# Tuning a minibinder against a bacterial toxin

The target is a bacterial toxin: MDYVLSRKAEEDVVGIFLEGIQNFGVIQAEEYHSKLNACFEFLAENPMAAAERKEFSPAVRIHPVGVHLVIYRVELPERIFIIRVRHSREDWLDS

The starting minibinder: SSEIAARFAKDLSKVLGVELNADDIEDLADFIEKNDPKVSKADIKSFDDMVRFLFNNKDLVVEWFREFLRREYGIQ

Co-folded model of the target and the binder:
């Protein structure tokens, strides 16, 4: 199963990388980016790794990576859809 | 300038998983400048300036990259 990032999730990933360069330098930003990509691949191969959180509308699945949360849904039979990649201390549901 | 663009192209290529060169980064900066009347690439005098310029315009970076993929690789 493949994965696709929403436009907002792409913006999230780009922002994380650029902020990582500013705060930690290029080497660490690249390492963290590789960690994010590995997480996306893991979720594509294990789409049910996170339980569905039905308290949200629409329901989503949330999986942690580093200091971020990958918010996604499963689009059977074909792919997972990565909705957002948000810092774990952000209130992403109210925005 | 051209040296800043070449350095950044190397780093961004690793992140985006495609080969970018200094001309591609200059094209990205031009795209942002054209689509946001409040920014100028003339303000980019260091690598850190480039990073800030792109960070403040993440939506345009993503838009440019999607068009780049469509143009260069036929990806929708």
């Amino acid at each position: 199963m493949d994965y696709v990032l929403s436009r907002k999730a792409e913006e999230d990933v780009v922002g994380i990388f650029l902020e990582g360069i500013q705060n930690f330098g290029v080497i660490q930003a690249e390492e963290y980016h590789s960690k994010l990509n590995a997480c996306f691949e893991f979720l594509a191969e294990n789409p049910m790794a996170a339980a569905e959180r039905k308290e949200f509308s629409p329901a989503v699945r949330i999986h942690p990576v580093g200091v971020h949360l990958v918010i996604y849904r499963v689009e059977l039979p074909e792919r997972i859809f990565i909705i957002r990649v948000r810092h774990s201390r952000e209130d992403w549901l109210d925005s | 300038s051209s040296e800043i663009a070449a350095r950044f192209a190397k780093d961004l290529s690793k992140v985006l998983g495609v080969e970018l060169n200094a001309d591609d980064i200059e094209d990205l900066a031009d795209f942002i400048e054209k689509n946001d009347p409040k920014v100028s690439k003339a303000d980019i005098k260091s690598f850190d300036d480039m990073v800030r310029f792109l960070f403040n315009n993440k939506d345009l970076v993503v838009e440019w990259f999607r068009e780049f993929l469509r143009r260069e690789y036929g990806i929708q």

No experiments stand behind these structures and binding outcomes; all are predictions.

## Side chains on binder helices 1 and 3

Round 1. What are L12S and V62R together likely to do to binding?

Prediction: likely diminish it. Binder L12 has no steady contact with the target, while V62, on helix 3, rests against target E10 and E11. The variant cannot be placed reliably. Arginine might be too long despite its complementary charge, or serine might destabilize helix 1; the pair cannot tell us which.

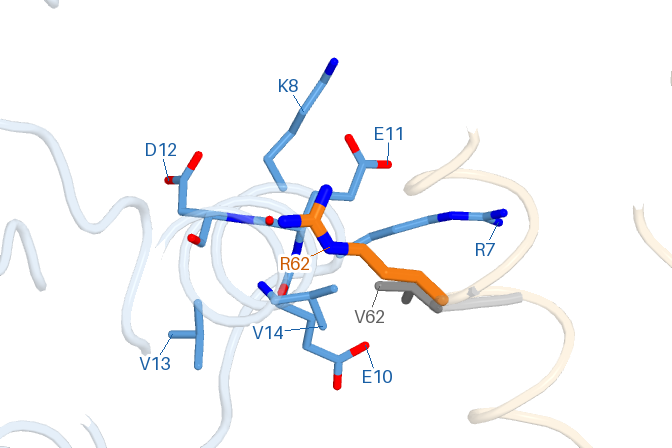
V62R overlaid on the earlier pose near target E10 and E11, with the old side chain gray, the new one orange and target residues blue. The close-ups each come from a single predicted structure, whose polar contacts are dashed; some don't hold up in repeat predictions, and the text doesn't count them.

Round 2. Is F55W an improvement on the running best, still the starting design?

Prediction: no, a step backward. Binder F55, on helix 3, lies over target G15 and L18. Glycine lets a neighboring ring come close to the backbone, and tryptophan may be too broad for that fit. No dependable binding geometry emerges.

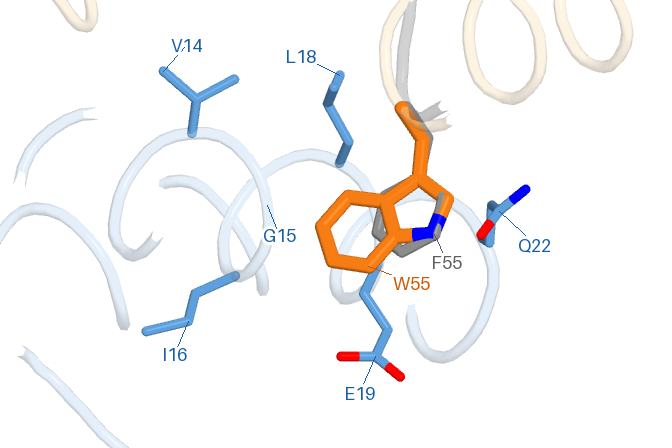
F55W overlaid on the earlier pose near target G15, L18 and E19.

Round 3. Does V15Y compromise binding?

Prediction: yes, it does. Binder V15, on helix 1, nestles against target F17 and H33 and makes a backbone hydrogen bond to H33. With tyrosine, the binder's placement becomes uncertain, perhaps because a rigid ring crowds these aromatic neighbors.

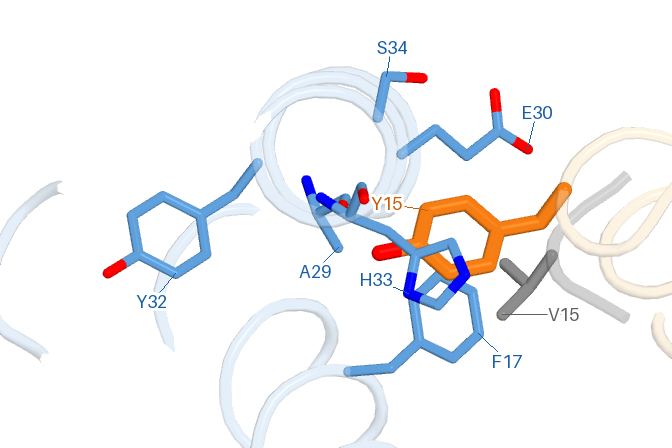
V15Y overlaid on the earlier pose near target F17 and H33.

Round 4. How does V15M rate as a modification?

Prediction: harmful, most likely. Methionine is hydrophobic and flexible, yet it too yields no convincing complex. The site by target F17 and H33 seems to prefer something as compact as valine.

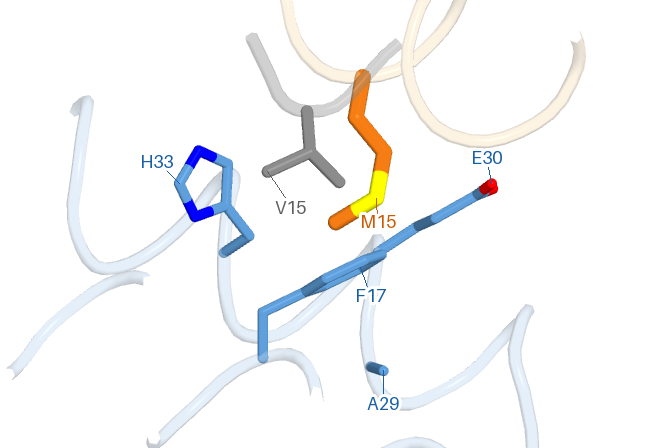
V15M overlaid on the earlier pose near target F17, E30 and H33.

## Helix 3 and target R7

Round 5. With F47S and E63D, does the binder hold onto the target as well as before?

Prediction: yes, about as well. On binder helix 3, serine gives up F47's contact with target V26, while D63 forms a salt bridge with target R7, which E63 only grazes. Binder V51 also loses target I21. A gain and a loss may be canceling, and the starting design stays.

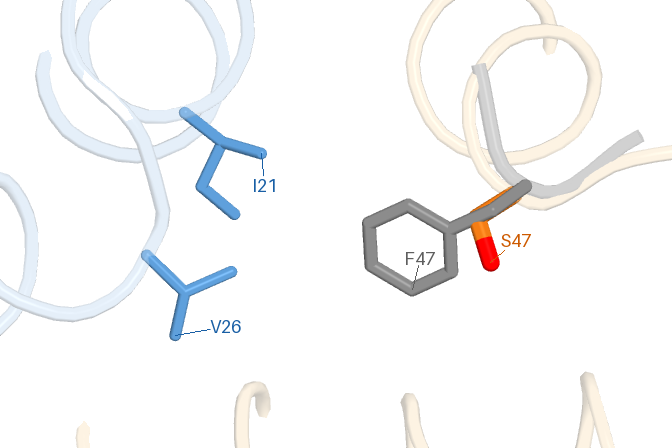
F47S beside target I21 and V26.

Round 6. What is E63D alone likely to do to binding?

Prediction: likely enhance it, and this becomes the running best. The salt bridge to target R7 appears again, suggesting that the shorter aspartate positions its charge better. Binder K58 also picks up target E11 and V14.

By comparison, F47S appears to be a cost in round 5. The contacts do not fully explain why, since here too binder position 47 loses target V26, and V51 loses target I21.

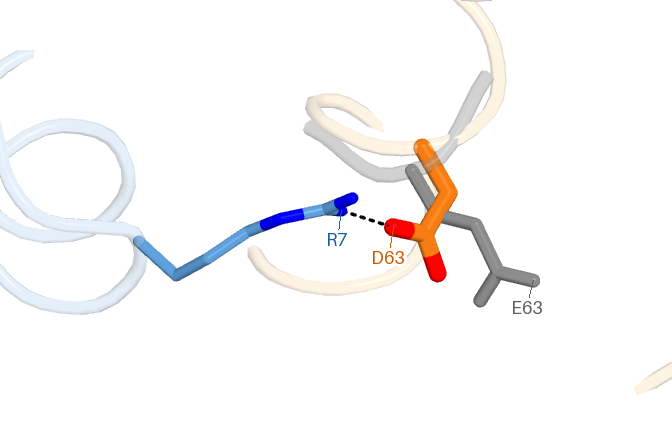
E63D beside target R7.

Round 7. Does D63A improve on the running best?

Prediction: no, it is a step backward. Alanine cannot pair with target R7 and makes no lasting contact, while binder K58 slips off target V14. This supports the idea that aspartate helps through its charge as well as its length.

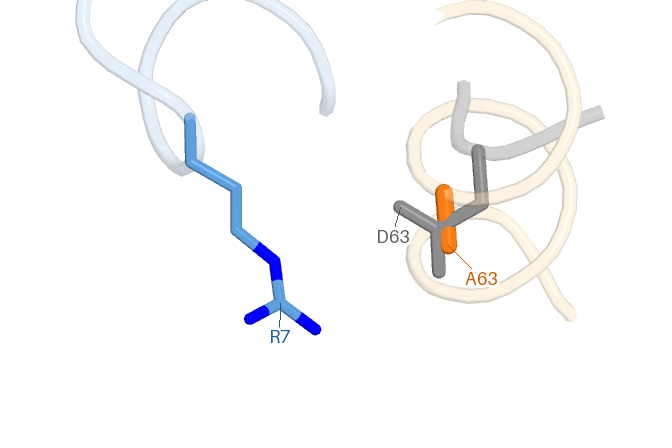
D63A beside target R7.

## Packing against the target's helices

Round 8. Do F8L and L54P compromise binding?

Prediction: yes, severely. Binder F8 on helix 1 and L54 on helix 3 both touch target L18, and the variant has no trustworthy bound arrangement. Proline lacks the backbone NH that a helix relies on, making it the natural suspect, but neither mutation is tested alone.

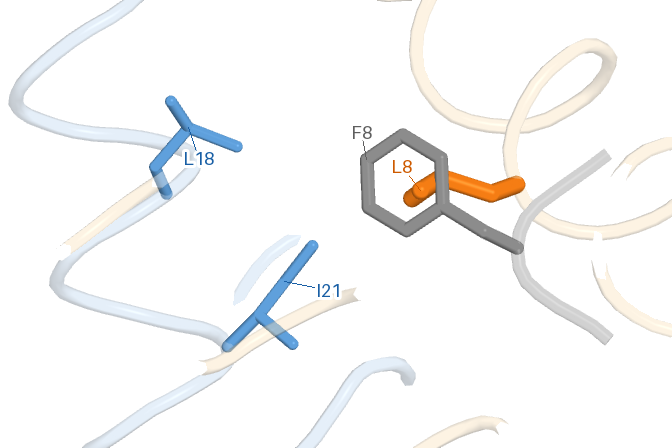
F8L beside target L18 and I21.

Round 9. How does V62Y rate as a change to the binder?

Prediction: very harmful, most likely. Binder V62 fits against target E10 and E11, whereas tyrosine leaves the complex poorly defined. As with arginine in round 1, a large side chain may keep the helices from closing together.

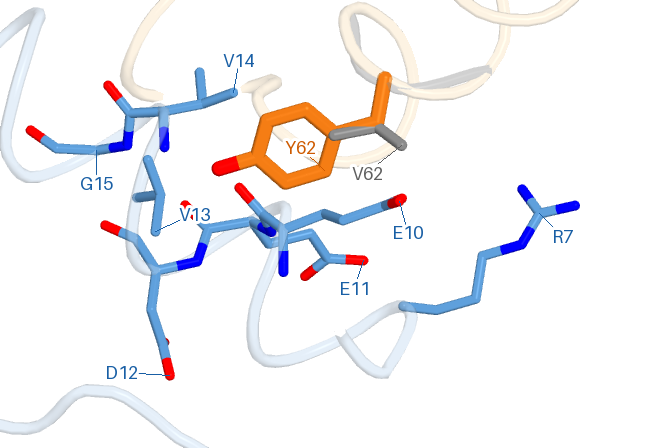
V62Y overlaid on the earlier pose near target E10, E11 and V14.

Round 10. Does the D11L variant hold onto the target as well as the running best?

Prediction: yes, and far better. On binder helix 1, D11 touches target V26, and in the starting design it sits near the like charge of target E30. Leucine keeps V26 and adds target F17, so it probably benefits from both hydrophobic packing and the removal of an awkward charge.

Elsewhere, binder F47 regains target V26, while binder F8 and K58 lose target L18 and V14, respectively. D11L joins E63D in the running best.

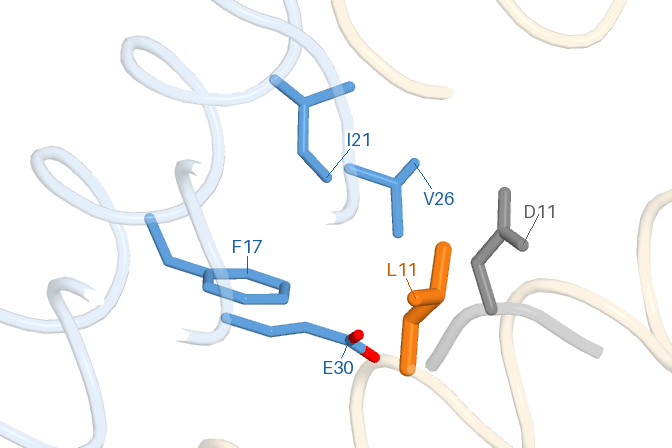
D11L among target F17, I21, V26 and E30.

## Around target E10 and E30

Round 11. What is R66K likely to do to binding?

Prediction: likely diminish it sharply. Binder R66, on helix 3, forms a salt bridge with target E10, hydrogen bonds to the backbone of target L5, and leans on target R7 despite their like charges. Lysine keeps only the salt bridge. Arginine's flat head, rich in hydrogen bond donors, seems to supply something that charge alone cannot.

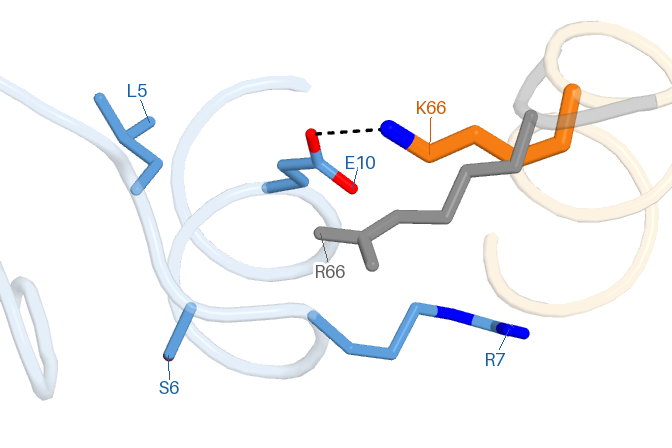
R66K beside target L5, S6, R7 and E10.

Round 12. Is L11Y an improvement on the running best?

Prediction: no, a step backward. Tyrosine retains leucine's contacts with target F17 and V26 and adds target E30, and binder F8 regains target L18. However, binder K14 loses E30 and binder F47 loses target I21. The ring may be making room for itself at its neighbors' expense.

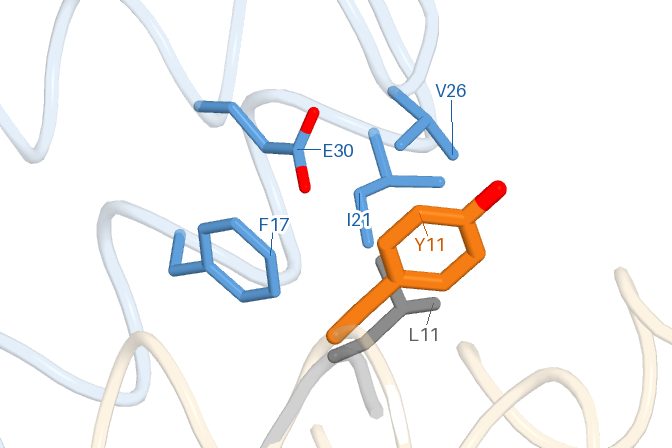
L11Y among target F17, I21, V26 and E30.

Round 13. Do R52K and F65H compromise binding?

Prediction: no, they improve it, and both are carried forward. On binder helix 3, position 52 only brushes target Q22 with either side chain. F65 hardly reaches target E10, but H65 rests against it and donates a hydrogen bond. Binder L11 also gains target E30. A polar ring beside glutamate is a plausible explanation, though neither mutation is isolated.

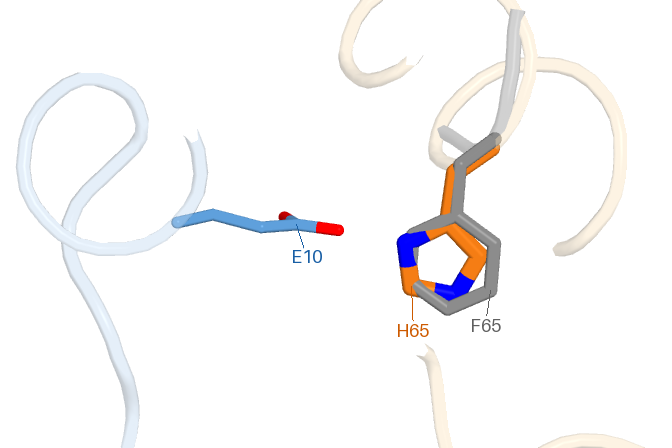
F65H beside target E10.

## Helix 3 along target E10 to Q22

Round 14. How does F55I rate as a modification?

Prediction: neutral, most likely. Binder F55 now covers target G15, L18 and E19, and isoleucine trades G15 for target Q22. Binder K58 gains a salt bridge to E19, but binder V51 loses L18 and Q22, and binder L11 loses target E30. The changes appear to balance, and F55 stays.

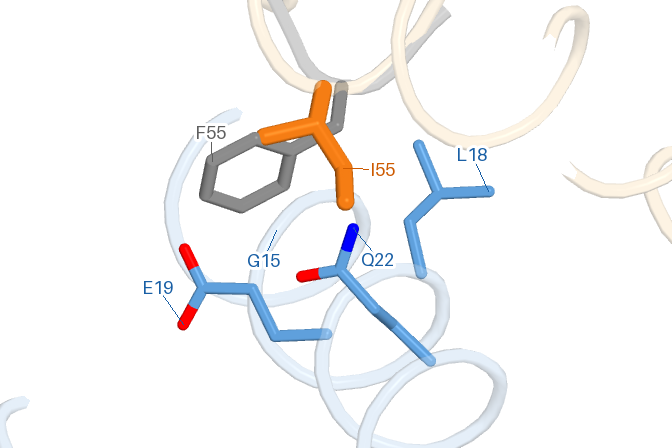
F55I beside target G15, L18, E19 and Q22.

Round 15. With L11I and F55L, does the binder hold on as well as before?

Prediction: yes, about as well. Binder I11 keeps target F17 and touches target V26 instead of E30. Binder L55 retains the ring's partners, target G15, L18 and E19, although binder K58 loses G15. These hydrophobic replacements seem tolerated together, but neither is kept.

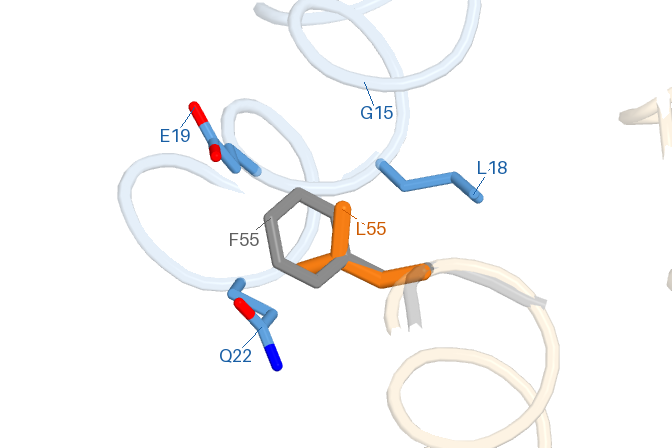
F55L beside target G15, L18, E19 and Q22.

Round 16. What is V62K likely to do to binding?

Prediction: likely diminish it greatly. Binder V62 touches target E10 and E11, whose negative charges should attract lysine, yet no credible bound structure results. Alongside the arginine and tyrosine variants, this suggests that a snug fit matters more here than charge.

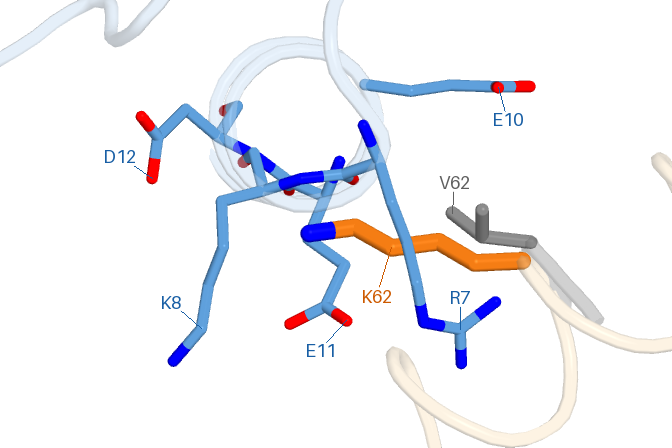
V62K overlaid on the earlier pose near target R7, E10 and E11.

## What this target wants from a binder

The best design overall carries D11L, R52K, E63D and F65H. It is predicted to bind far better than the start, with a confidently modelled interface.

Its sequence: SSEIAARFAKLLSKVLGVELNADDIEDLADFIEKNDPKVSKADIKSFDDMVKFLFNNKDLVVDWHREFLRREYGIQ

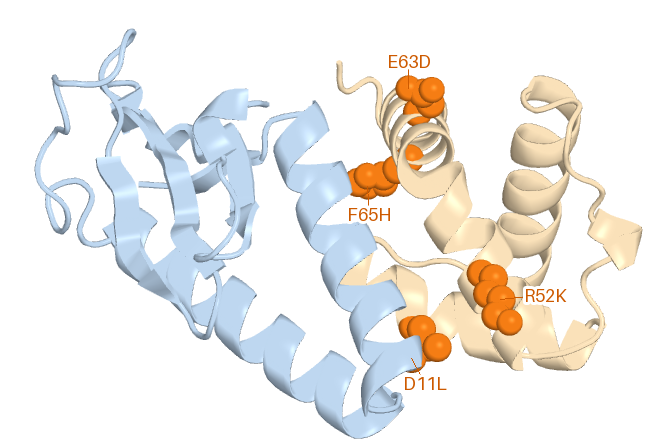
The final complex, with the target pale blue, the binder pale orange and side chains that differ from the start as orange spheres.

The predictions favor a hydrophobic face built from binder helices 1 and 3. On helix 1, leucine at 11 and compact valine at 15 meet target F17. On helix 3, F47, V51, L54 and F55 cover target L18, I21, Q22 and V26, with binder K58 beside target G15. Binder position 55 also tolerates isoleucine, or leucine when paired with L11I.

Farther along helix 3, they favor closely fitted polar groups around a small valine at 62. Binder D63 pairs with target R7, and binder D59 makes a backbone hydrogen bond to it. Binder H65, tested only alongside R52K, hydrogen bonds to target E10, while binder R66 links E10 with the backbone of target L5 and S6.

They disfavor large side chains at binder positions 15 and 62, tryptophan at 55, aspartate or tyrosine at 11, alanine at 63 and lysine at 66. Serine at 47 and proline at 54 also look worth avoiding, though that inference rests on paired mutations.